Target, a pyridoxamine 5'-phosphate oxidase family protein from the Terrabacteria group: MTATSAHSTETATTPGPRSRAGRRRDTERRLAGDVDLWVATASTEGMPYLVPLSFDWDGATLLVATPTASPTGRNLAASRTVRLGLGATRDVTMIDGDVEVLDLSALPAERGDRFAARTGFDPRTLATPYRWFRITPRRIQAWREADELTGRDLMRDGHWLA

Starting design, a 71-residue minibinder: NNGPKVELTPEEYEAMKQRVLKTMDDYAAKALPGQDSTEQEANIIALAAELRETGQTDLLRELLAIHKNMF

This is the structural model for those sequences.
Amino acid sequence: MTATSAHSTETATTPGPRSRAGRRRDTERRLAGDVDLWVATASTEGMPYLVPLSFDWDGATLLVATPTASPTGRNLAASRTVRLGLGATRDVTMIDGDVEVLDLSALPAERGDRFAARTGFDPRTLATPYRWFRITPRRIQAWREADELTGRDLMRDGHWLA
Amino acid sequence: NNGPKVELTPEEYEAMKQRVLKTMDDYAAKALPGQDSTEQEANIIALAAELRETGQTDLLRELLAIHKNMF
């Protein structure tokens, strides 16, 4: 038995596995507080693509923006689905979502204003064509170490699990 | 490493804001596959340095956000 914390540089101990309720709380806090995430898409030929985008969470959906002609923009418009990654690789949040594609003018101004205030970026100020992509989560998984693999599903079919 | 904030008149602030927006838009237009964005990247670097030196932290944040929203 090695009870020493000599291998940890930032903390004295690593906490045990979080409950599902605790992970949901952590996940919602991350969604409310973070302003960038990883966006994974694929072309119609299956070519993967992974880039960061800024986002804003309104309590139900994530809003992102990217140029209409960008690889991410084209992939999202074609597939209407996305996988998102938040957090460090040892503190994972993964979201699978359905994508609604909106012209910039189709979003209420208040929602775009909130995005701009939170992210520091407002695509409505640019001449380059952008669209909004509104993402509704269908599946959410969260885990840290291997002792959190059991119970990692927090949302399935768009519903938080108890 | 931002310098002390230089107070701008409303006219000076608006002019700087328009420079920031143009610089961002010029870059976004070049970030498509196969485009050469070397000049636009240099313009971002130069404007960011000016904004840092004059303590224009809100405009700097806006300028630098473009790279996270164009791919």

The site comprised target strand residues, including D36, Y49, V51–S54 and Y130, and the helix and loop segments around T66–T72 and A117–T128. Binder helix 1 lay against target T125–T128, while helix 3 and the C-terminal tail reached D36, S54 and F121. All structures and changes in binding were computed, not measured.

The first step was K68E+N69L, for which the predicted change in binding was a decrease. Binder K68 had formed a salt bridge with target D36, and N69 had hydrogen-bonded to target S54. The variant could not be placed reliably on the target. Charge repulsion and lost hydrogen bonds were both plausible causes, but the pair did not separate them, and the starting design remained the baseline.

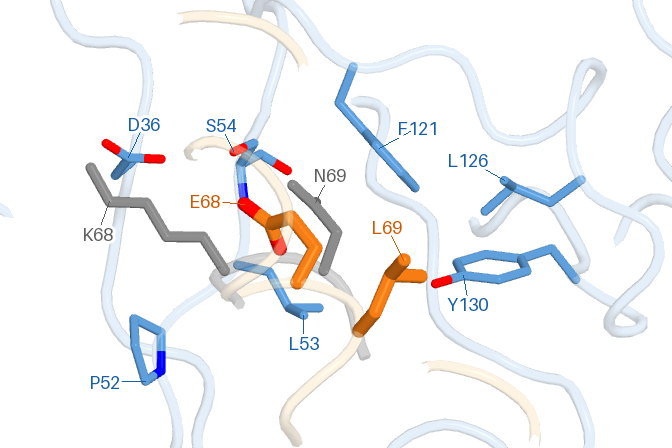
K68E+N69L laid onto the earlier pose near target D36, S54 and F121, with old side chains gray, new ones orange and target residues blue. The close-ups each come from a single predicted structure, whose polar contacts are dashed; the text goes by what most predictions agree on, which may be fewer bonds.

In our computational screen, E14A was predicted to strengthen binding greatly, and it became the baseline. Neither residue at this helix 1 position touched the target consistently. Elsewhere, binder L21 and I66 gained packing against target L126, and N69 against L53, while M24 and L32 lost packing and N69 lost a backbone bond to Y130. The effect was presumably indirect, perhaps because alanine favors the helix.

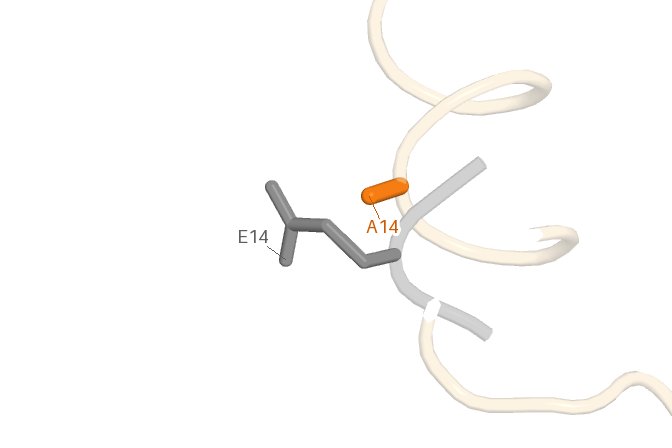
E14A, with no target residue close enough to be drawn.

With L21F, predicted affinity stayed near that of the baseline. Phenylalanine in helix 1 packed against target T125 and L126 just as leucine had, and binder A65 lost contact with target F121. The larger ring found no new partner and was not kept.

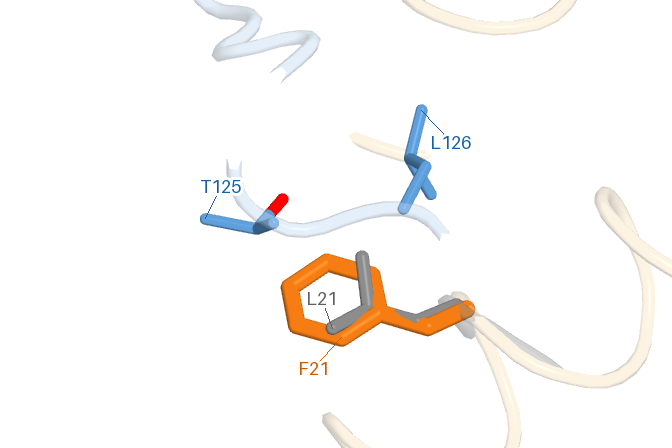
L21F beside target T125 and L126.

If E62M were made, the modelling indicated, binding would probably improve, and this substitution was carried forward. Glutamate and methionine alike only grazed target G120 from helix 3. Removing a charge at the edge of the interface may have helped, although the contacts themselves offered no explanation.

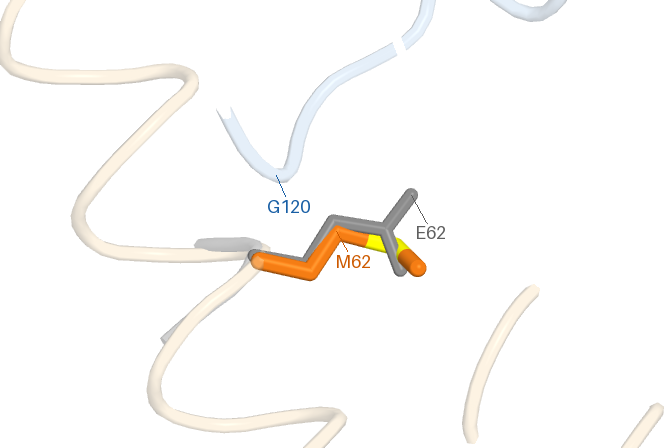
E62M beside target G120.

For N69D, the computed change in binding was a large decrease. At the end of helix 3, asparagine had packed against target L53, S54 and F121 and hydrogen-bonded to S54, including its backbone. Aspartate made only glancing contact with P52, L53 and T66, the pose shifted, and binder L21 and I66 left target L126. Aspartate is similar in shape but charged and lacks the amide donor, which probably suited this enclosed position poorly.

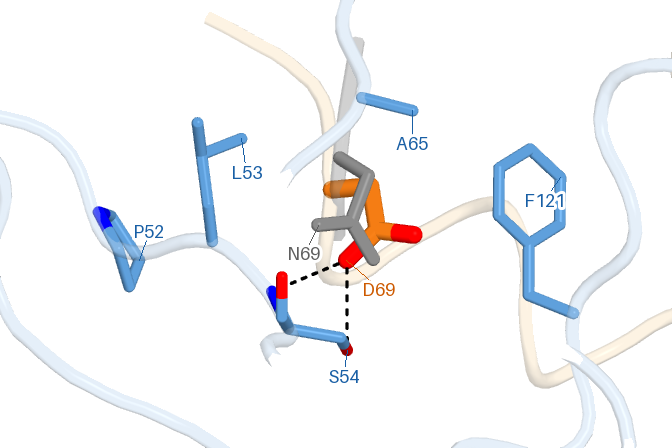
N69D among target P52, L53, S54 and F121.

The screen predicted that N69S would leave binding essentially unchanged. Serine gave up the bonds to target S54 but kept the F121 packing and the backbone bond to T66, and it hydrogen-bonded to Y130. Binder R61, K68 and M70 also picked up contacts. A small, neutral polar residue could apparently find other partners here, but the baseline kept asparagine.

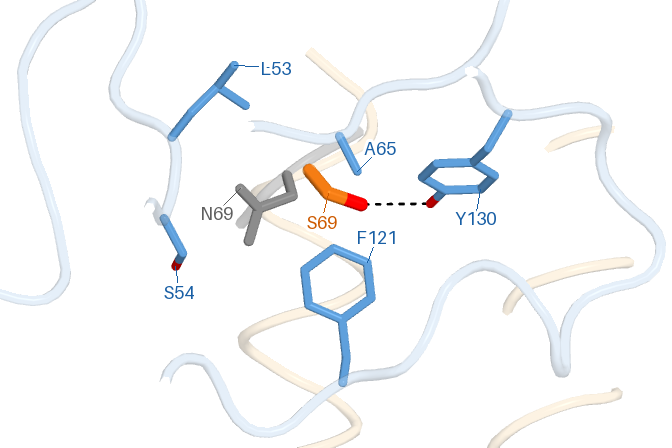
N69S among target S54, F121 and Y130.

With D25F, predicted affinity fell far below the baseline. From helix 1, aspartate had packed against target L126 and A127 and hydrogen-bonded to T128 and to the backbone of A127 and T128. Phenylalanine retained only packing against A127. A carboxylate is well suited to accepting bonds from a loop's backbone amides, and the ring's inability to do so probably explained the loss.

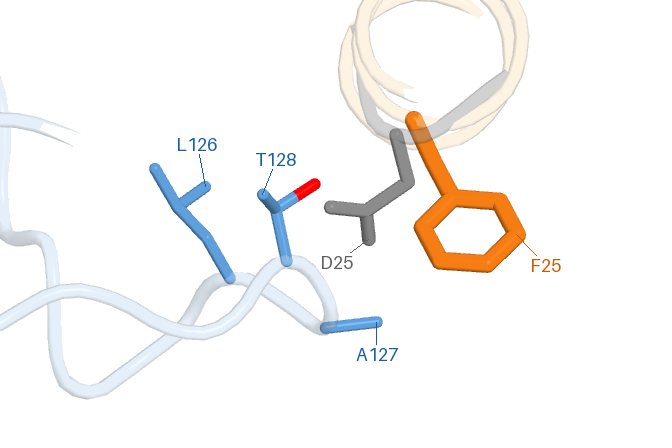
D25F against target L126, A127 and T128.

Were Y13H made, binding would be expected to remain about the same. Neither aromatic residue at this helix 1 position made persistent contact with the target, and tyrosine was retained.

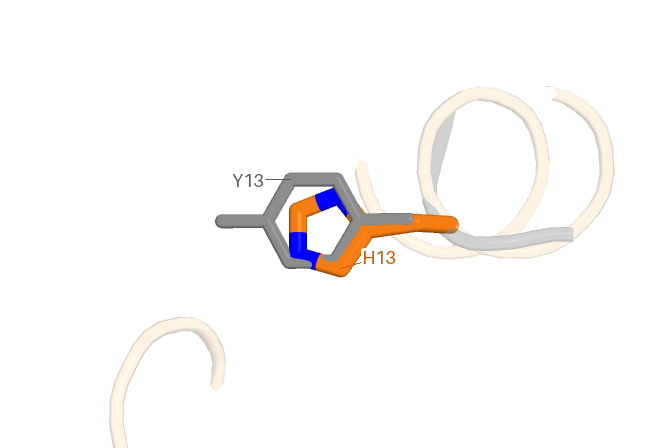
Y13H, with no target residue within drawing range.

The predicted change for L21K+A31S, both in helix 1, was a large decrease in binding. Lysine kept the contact with target T125 but not L126, while serine contacted P67 and S70 where alanine had no regular partner. Binder I66 also lost L126, and N69 lost its packing against L53 and S54. These changes suggested a less favorable seating of helix 3, which could not be assigned to either substitution alone.

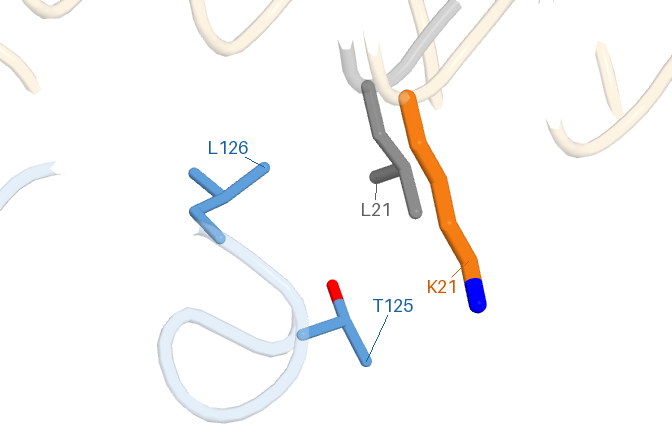
L21K, from the L21K+A31S pair, beside target T125 and L126.

In the screen, N69L alone was predicted to weaken binding severely. As in the first step, no reliable pose emerged, so this substitution sufficed to disrupt the modelled complex without K68E. Leucine is close to asparagine in size, but its side chain cannot hydrogen-bond. Together with the aspartate and serine results, this suggested that the position needed an uncharged polar group.

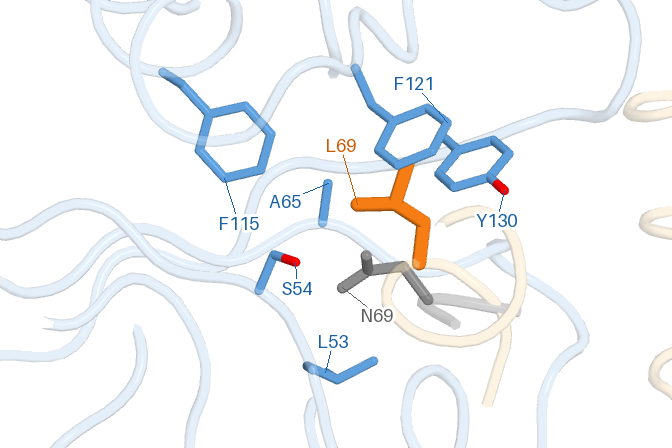
N69L near target L53, S54, F121 and Y130.

A28L left computed affinity far below that of the baseline. Alanine in helix 1 had packed against target T128, and leucine reached Y130 as well. At the same time, the backbone bond of binder N69 moved from target T66 to Y130, and that of F71 from Y49 to S70. The extra bulk probably crowded a close approach and disturbed the binder's C-terminal end.

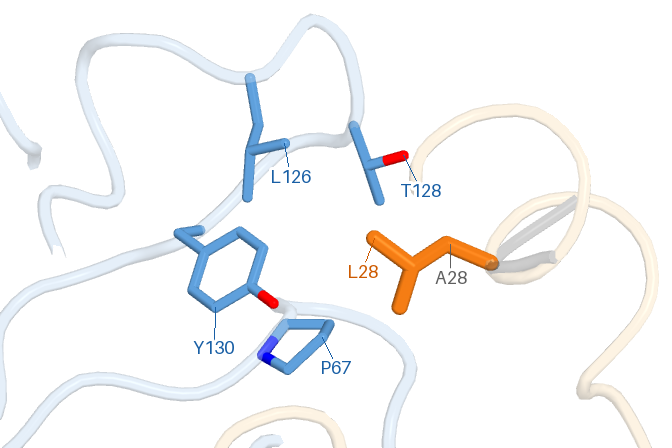
A28L near target P67, T128 and Y130.

If N2L+A31V were introduced, binding would be expected to improve, and the pair entered the baseline. Neither position, in the N-terminal loop or helix 1, held a lasting target contact before or after. However, the adjacent binder L32 gained packing against target P67, A69 and S70, while F71 lost its backbone bond to Y49. Valine may have repositioned its neighbor, but neither substitution was tested alone.

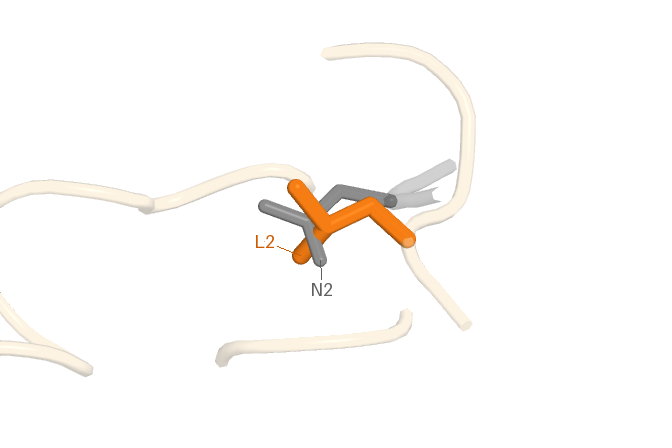
N2L, from the N2L+A31V pair, with no target residue near enough to be shown.

For K68L, the computed change in binding was negligible, and lysine stayed. Leucine in helix 3 gave up the salt bridge to target D36 and packed against P52 instead. Either the salt bridge contributed little, as is common for solvent-exposed pairs, or the new nonpolar contact compensated for it.

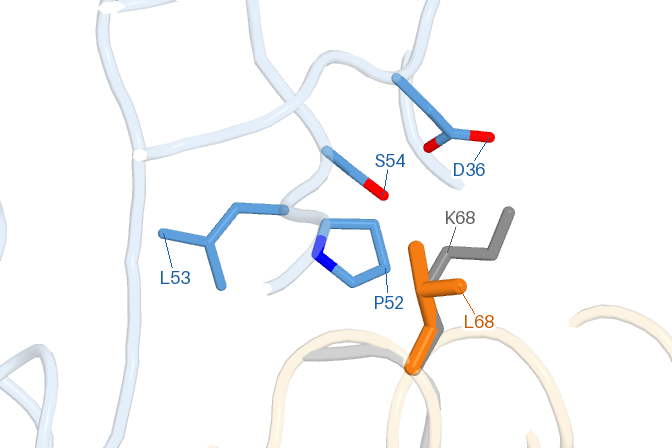
K68L near target D36 and P52.

Our screen predicted that L21K+R61S would leave binding about the same. Lysine packed against target L126 but no longer against T125. In helix 3, R61 had hydrogen-bonded to the backbone of target R118, whereas serine had no stable contact. Neither lost interaction appeared essential, and the baseline was unchanged.

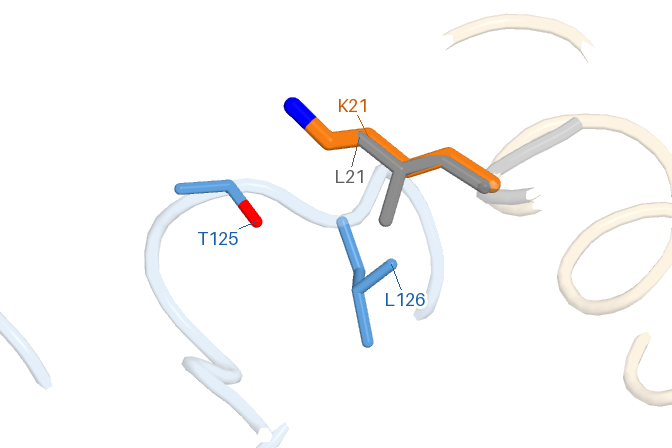
L21K, from the L21K+R61S pair, beside target T125 and L126.

With F71L, predicted affinity dropped relative to the baseline. The C-terminal phenylalanine had bonded to target T72 through its backbone. Leucine preserved this bonding, added a backbone bond to Y49 and packed against V51 and P52, while binder M70 gained target P67. These added contacts did not account for the decline, and phenylalanine was kept.

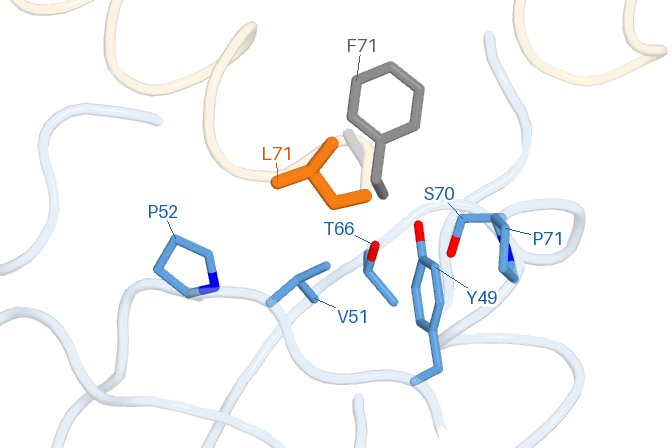
F71L near target Y49, V51 and P52.

Were L21K made on its own, modelled binding would probably be unaffected. Lysine again packed against target L126, presumably through its aliphatic stem, and it was not adopted. This tolerance cast suspicion on A31S in the earlier L21K+A31S result, although the baseline had changed in between.

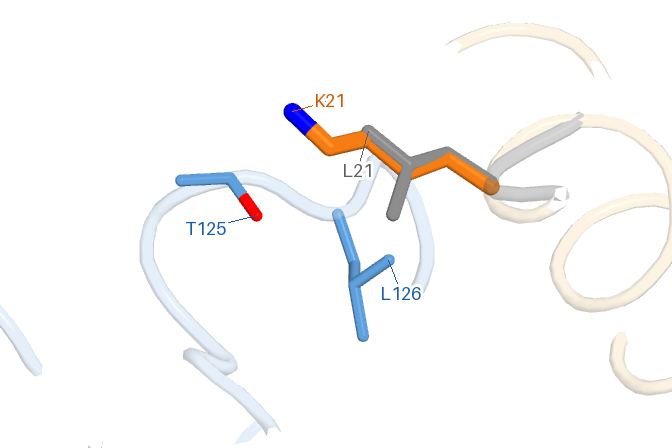
L21K alone, beside target T125 and L126.

The predicted change for M70K was a large decrease in binding. Methionine in the C-terminal tail had only brushed target T66, P67, S70 and Y130. Lysine packed against P67, but binder L32 lost P67 and A69, and L21 lost L126, despite new contacts from M24, D25 and A28. A charge at this position may have unsettled the packing of helix 1.

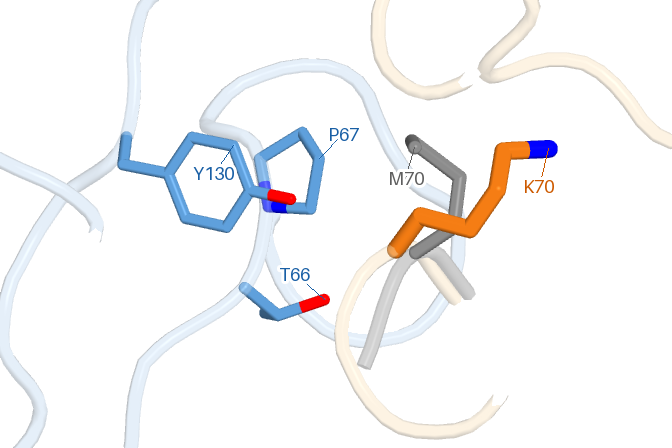
M70K among target T66, P67 and Y130.

In the computational screen, R61H was predicted to have little effect on binding and was not retained. Histidine lost the hydrogen bond to the backbone of target R118 and lay only loosely against T119 and G120. As with serine, the result suggested that this bond was dispensable.

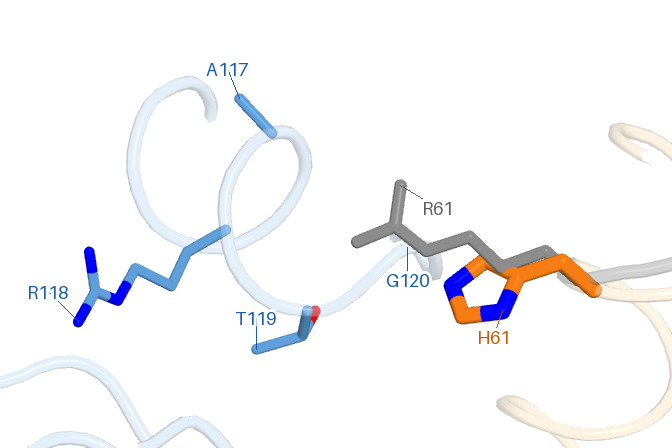
R61H near target R118, T119 and G120.

The best design carried N2L+E14A+A31V+E62M. Its modelled interface was confident, and it was predicted to bind far better than the starting design.

Final sequence: NLGPKVELTPEEYAAMKQRVLKTMDDYAAKVLPGQDSTEQEANIIALAAELRETGQTDLLRMLLAIHKNMF

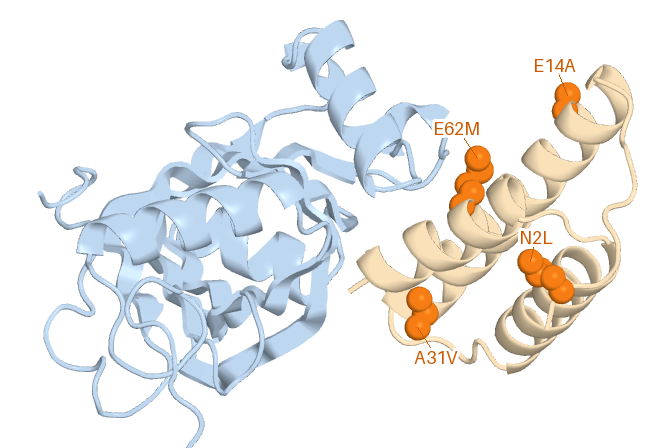
The final complex, with the target pale blue, the binder pale orange and the side chains that differ from the start as orange spheres.

Overall, the predictions favored a binder with two polar anchors: aspartate at position 25, bonding to the target's A127–T128 loop, and a small, neutral polar residue at 69, either asparagine facing target S54 or serine facing Y130. They also favored a small side chain at 28 against target T128, methionine over lysine at 70, and phenylalanine over leucine at 71. Nonpolar packing came from binder L32 on target P67, A69 and S70, and from A65 and I66 around target F121, although these positions were never varied. Binder position 21 accepted leucine, phenylalanine or lysine, and neither R61 nor K68 was essential.

The substitutions to avoid, by these predictions, were an aromatic ring at 25, added bulk at 28, aspartate or leucine at 69, lysine at 70, and possibly serine at 31. All predicted gains came from positions with little or no direct target contact, so the results favored preserving the anchors while adjusting the residues around and behind them.